Researcher: The target is a 2EXR domain-containing protein from Mycosphaerellaceae.

Target sequence: MATFTCLPTELRLAIWQYSMPEPRNLILTWTGDDFKSNTPPPYVAHICHEAREEALKQYELTFAARGRRARVLFDFSKDTLYITDDALIMLTPKTLSRIQKLKHFRNDSFMAQKCSS

Starting minibinder: MSPLYNRRMRKFVKFMDEQEAEVKEEHGAGPLSDKIRKKVKKRLHKRFYVFLAQALKEDAAEEAAN

Co-folded model of the target and the binder:
Amino acid sequence: MATFTCLPTELRLAIWQYSMPEPRNLILTWTGDDFKSNTPPPYVAHICHEAREEALKQYELTFAARGRRARVLFDFSKDTLYITDDALIMLTPKTLSRIQKLKHFRNDSFMAQKCSS
Amino acid sequence: MSPLYNRRMRKFVKFMDEQEAEVKEEHGAGPLSDKIRKKVKKRLHKRFYVFLAQALKEDAAEEAAN
């Protein structure tokens, strides 16, 4: 009986690559010290070392405050970033320019009406 | 909760208020058409890039002055 570990390496890698999720809506907030996301990471990134290495070819560990380790997996080509004001102002211009699909919570309400204080 | 964060947030709030006021002056109060909304979003994105670049520059200058 064949098991997953008995497959040739090329077939295992193909399985990981086809197991990557559809484009995600990643919610990014600020803790006071660093970026934080409540959005679950791609499941494949946490199955095993081989799967995580394949995930890191598509997803990048990013969104770190200065001096902190990047902990959020994000695909700059496919994912949409939903971001709060407090996280938005902490992005670098370089990181901002890499984001193709950005949704700002305040930006959606920004053009219609202003809340008091 | 650093003093740098608080100052940047105050500048950001002022920046956004100015952008909203400019849009209101240009297009009036009320909902924007889809075409105008997209134009304003593009402009805002460009201006926000500049805001972030300037904020980083000001933070670096302040650290050097200490």

All structures and binding effects here are computed, and none has been checked by experiment.

What does M16R+F48E do to the binder?

Modeller: Computed binding goes down sharply. In the starting design, binder M16 rests on target F110, and binder F48 on target L88 and L96. The variant has no reliable pose, so its contacts are unknown. Charges probably suit these hydrophobic patches poorly, though either swap could be responsible.

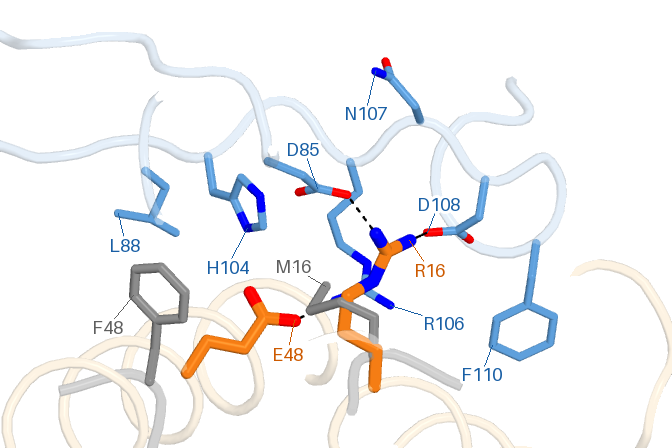
M16R+F48E near target L88, H104 and F110, with old side chains gray, new ones orange and target residues blue. In every panel, a dashed line is a polar contact in that particular model; the text goes by what most predictions agree on, which may be fewer bonds.

Researcher: Back on the starting design, how does Y5R+A53M fare?

Modeller: It is predicted to be very damaging. Binder Y5 lies against target D86, I89 and M90, while binder A53 only grazes target P93. No clear binding mode remains. Losing the ring's packing is a plausible cause, but the bulkier methionine may contribute.

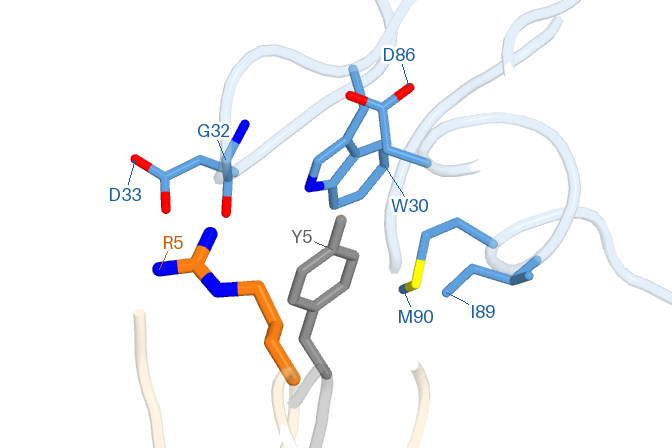
Y5R laid onto the earlier pose, beside target W30, D86, I89 and M90.

Researcher: What about G30S?

Modeller: That is predicted to be tolerated, with binding essentially unchanged. Neither residue at this binder loop position makes a lasting target contact. The pose shifts and binder Y5 meets target W30, without evident benefit. The starting design remains the incumbent.

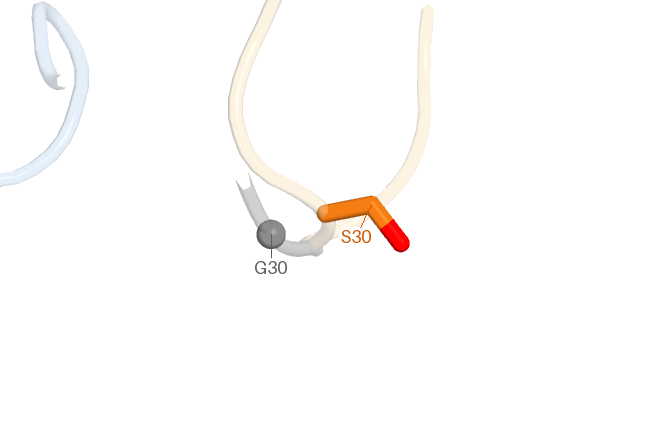
G30S, with no target residue near enough to draw.

Researcher: And Y49I+L52M?

Modeller: Expect a much weaker binder. On the binder's second helix, Y49 covers target P93 and S97, and L52 nestles among target I89, L91, P93 and L96. The variant cannot be placed with confidence. Flexible methionine may fit that hollow less well than leucine, but this step doesn't separate the swaps.

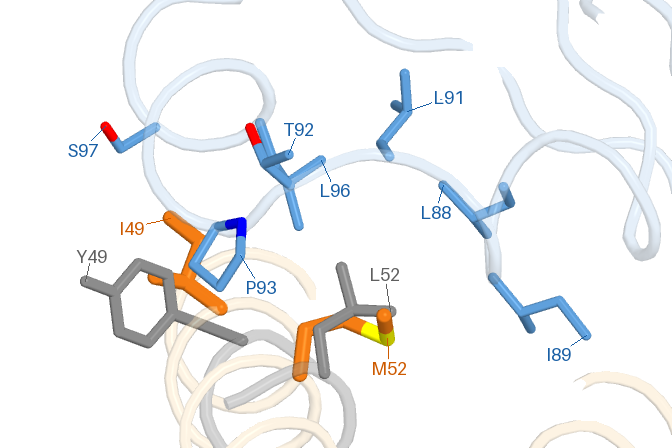
Y49I+L52M among target I89, L91, P93, L96 and S97.

Researcher: The next step is K41V+L56A.

Modeller: Computed binding goes far down. Both sit on the binder's second helix, where L56 leans on target P93 and K41 has no stable partner. Afterwards the pose is uncertain. Alanine may be too short to reach the proline, and valine is less comfortable in a helix than lysine.

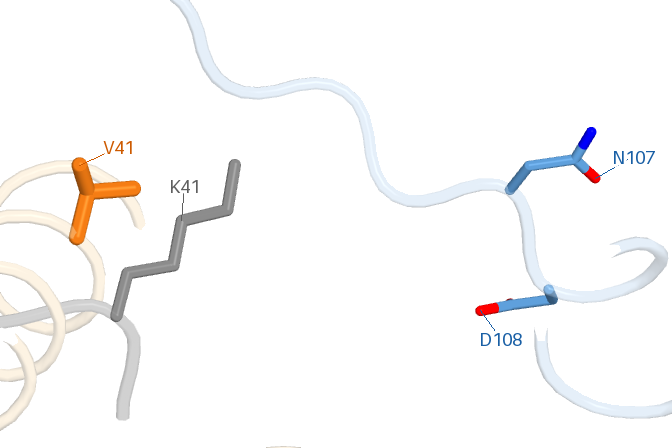
K41V near target N107 and D108.

Researcher: What happens with F12H alone?

Modeller: It is predicted to be damaging. F12, on the binder's first helix, presses against target D85, L88 and I89, and the histidine variant lacks a dependable pose. A smaller, more polar ring probably covers the leucine and isoleucine less well.

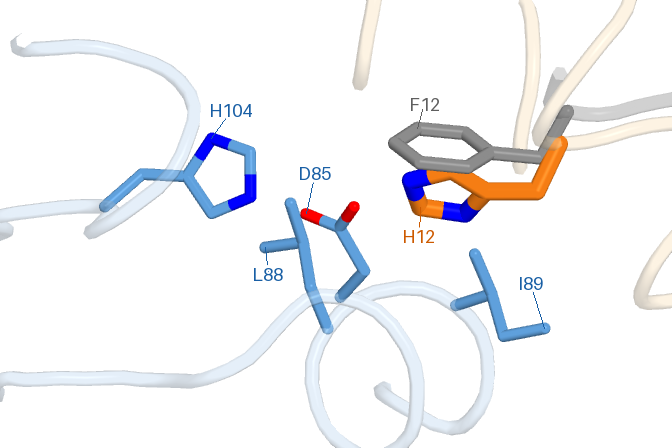
F12H overlaid on the earlier pose, with target D85, L88, I89 and H104.

Researcher: How about M9E+L44M?

Modeller: This pair is expected to give a far weaker binder. Binder M9 lies across target D85, D86 and I89, and binder L44 just brushes target M111. The new contacts are unresolved. Glutamate beside two aspartates suggests charge repulsion, although L44M cannot be excluded.

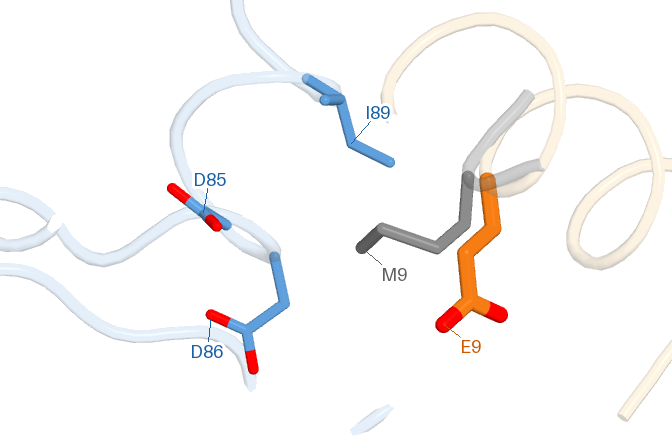
M9E on the earlier pose, facing target D85, D86 and I89.

Researcher: What does M16V do by itself?

Modeller: Computed binding goes down steeply. Binder M16 reaches from the first helix to target F110, and with valine no convincing complex forms. Valine is hydrophobic too, but short and branched near the backbone, so this position may need both reach and a nonpolar tip.

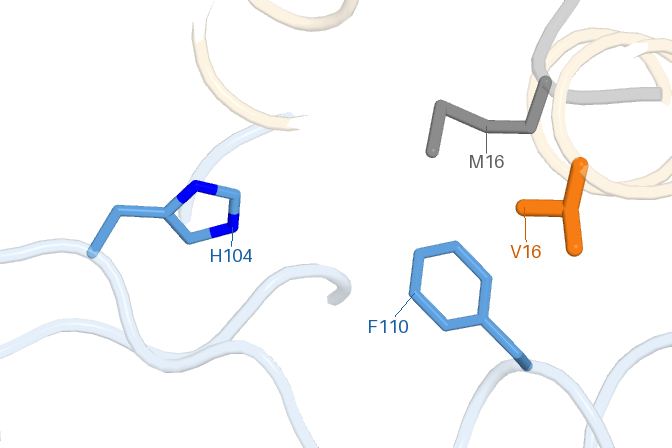
M16V beside target H104 and F110.

Researcher: And E20V+Y49W?

Modeller: Together they are predicted to be severely damaging. Binder E20 contacts target F110, and binder Y49 contacts target P93 and S97. The variant's placement is unclear. Valine may fall short of the phenylalanine, tryptophan may crowd the proline, or both.

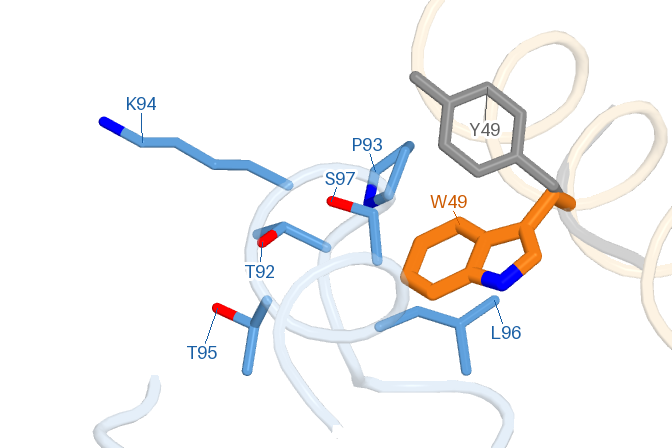
Y49W superimposed on the earlier pose, near target P93, L96 and S97.

Researcher: What comes of R8Y+M16V?

Modeller: A much weaker binder is expected. Binder R8 lies against target I89 and hydrogen-bonds to its backbone, and the variant has no trustworthy pose. Tyrosine might lose that bond, but M16V already causes a large predicted loss alone, so this says little about position 8.

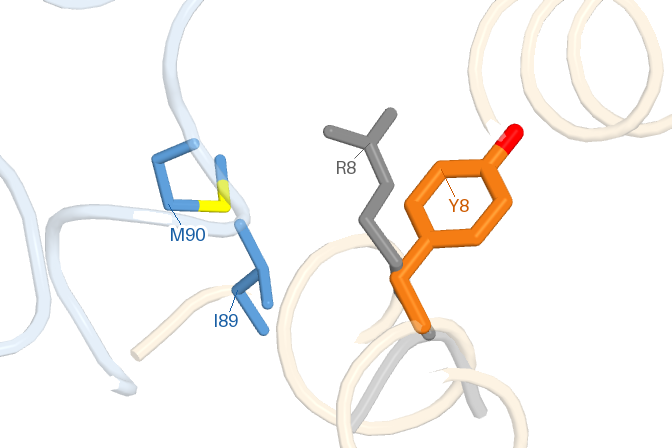
R8Y set on the earlier pose, next to target I89 and M90.

Researcher: How does R8H+L52I compare with the incumbent?

Modeller: Computed binding goes down a long way. With no settled pose, the explanation is tentative. Histidine may not span the distance binder R8 covers to the target I89 backbone. Isoleucine branches differently from binder L52 and may sit badly among target I89, L91, P93 and L96.

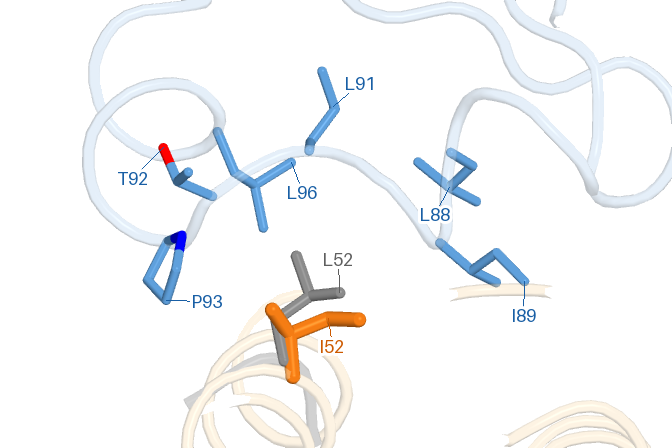
L52I laid over the earlier pose, among target I89, L91, P93 and L96.

Researcher: What about Q19V+V40I?

Modeller: It is predicted to be highly damaging. Neither Q19, on the binder's first helix, nor V40, on its second, touches the target consistently, yet the variant loses a defined pose. The contacts don't explain this result.

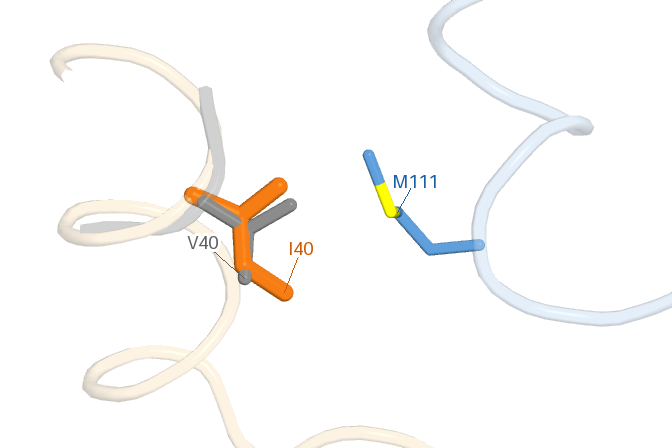
V40I placed on the earlier pose, near target M111.

Researcher: And A53R?

Modeller: Computed binding goes down. Binder A53 only skims target P93, and the arginine variant cannot be positioned reliably. There may be little room here for a long side chain, which would also fit the earlier pair containing A53M. The incumbent is still the starting design.

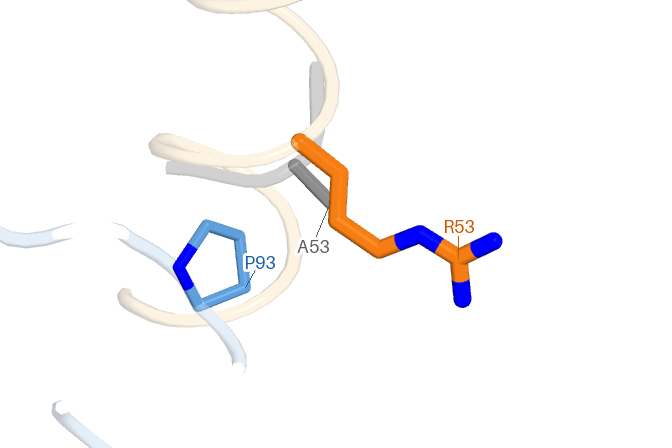
A53R beside target P93.

Researcher: What does Y5H do?

Modeller: Computed binding goes up sharply, and this becomes the incumbent. Binder H5 keeps the tyrosine's contacts with target D86, I89 and M90, adds packing against target W30, and hydrogen-bonds to the target D86 backbone. Binder L4 also settles against target M90. A compact ring with a hydrogen-bonding nitrogen seems to fit here in a way that the longer tyrosine and arginine may not.

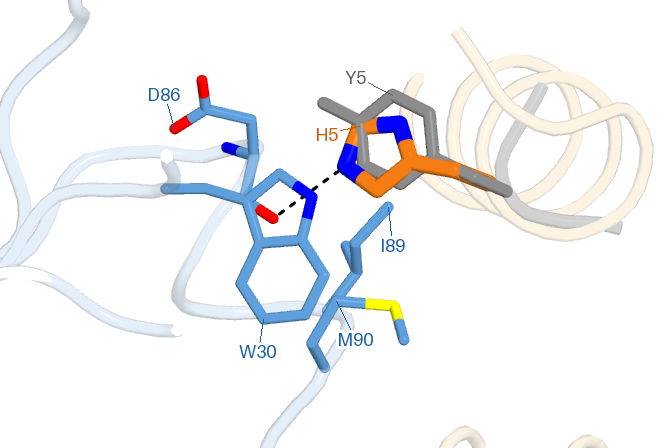
Y5H with the old binder laid onto the new pose, among target W30, D86, I89 and M90.

Researcher: Keeping Y5H, what follows from M1Q+F48I?

Modeller: The pair is predicted to be advantageous, and both swaps are carried forward. At the binder's N-terminus, M1 has no regular partner, whereas Q1 hydrogen-bonds to target W30. Binder I48 meets target L88 and L96 just as F48 does, suggesting that this patch needs a hydrophobic group but no ring. Binder M16 gains target H104, while binder M9 loses target D86. Neither swap can take the credit alone.

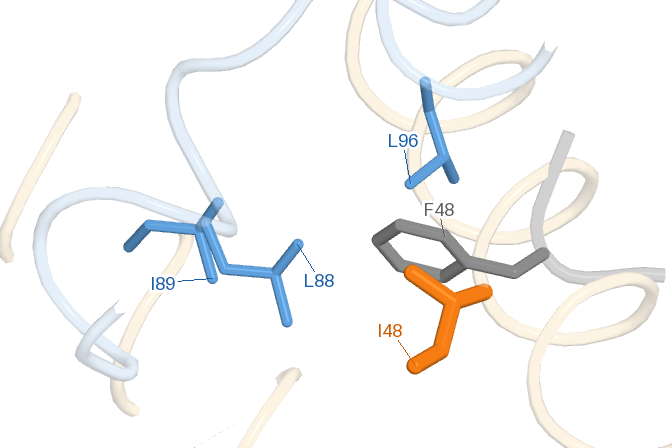
F48I with target L88, I89 and L96.

Researcher: On that incumbent, how does Y49V+L56E fare?

Modeller: It is expected to be a stronger binder, and both swaps stay. Binder V49 retains target P93 and S97 and adds target L96. Binder E56 still rests on target P93, presumably through the carbon stem that alanine lacks. Binder M9 regains target D86, while binder E20 loses a salt bridge to target R106. Closer hydrophobic packing may outweigh that loss, but the gain belongs to the pair.

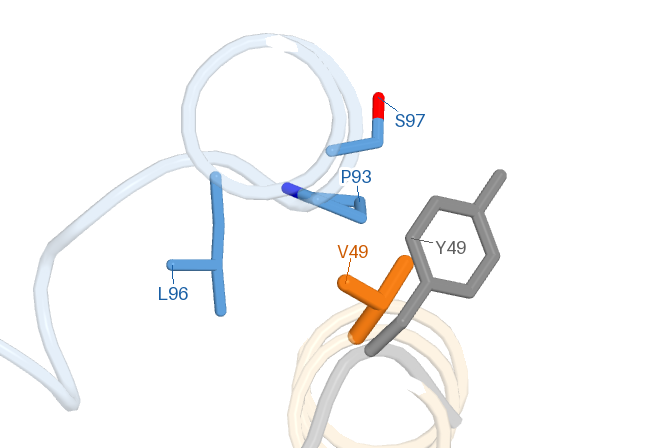
Y49V against target P93, L96 and S97.

Researcher: Which design is best overall?

Modeller: The one carrying M1Q+Y5H+F48I+Y49V+L56E, which has a confidently modelled interface and is expected to be a far stronger binder than the start.

Its sequence: QSPLHNRRMRKFVKFMDEQEAEVKEEHGAGPLSDKIRKKVKKRLHKRIVVFLAQAEKEDAAEEAAN

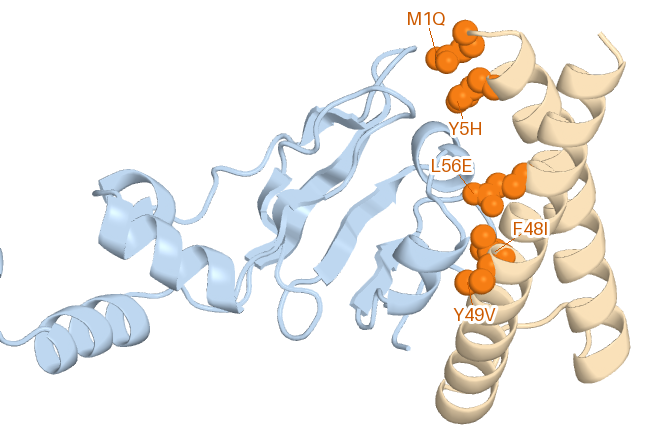
The whole final complex, with the target pale blue, the binder pale orange and side chains that differ from the start as orange spheres.

Researcher: What does this target want from a binder?

Modeller: The predictions favor two helices covering the hydrophobic surface of target L88, I89, P93 and L96, with polar contacts around it. Single swaps give the clearest evidence on the binder's first helix: histidine at 5 for packing and a backbone hydrogen bond, phenylalanine at 12 over target I89, and a long methionine at 16, which ends up against target H104 and R106.

On the binder's second helix, where the evidence comes mostly from pairs, they favor aliphatic I48, V49 and L52, a small A53, and enough length at 56 to reach target P93. Around this core, binder Q1, R8 and H45 hydrogen-bond to target W30, the I89 backbone and the L96 backbone respectively. Binder D17 and E63 form salt bridges with target R106 and R66, though no swap isolates these polar contacts.

In the binder, the predictions argue against histidine at 12, valine at 16 and arginine at 53. Less certainly, they disfavor an acid at 9 facing the target's aspartates, a charge at 48, and any reshaping of L52.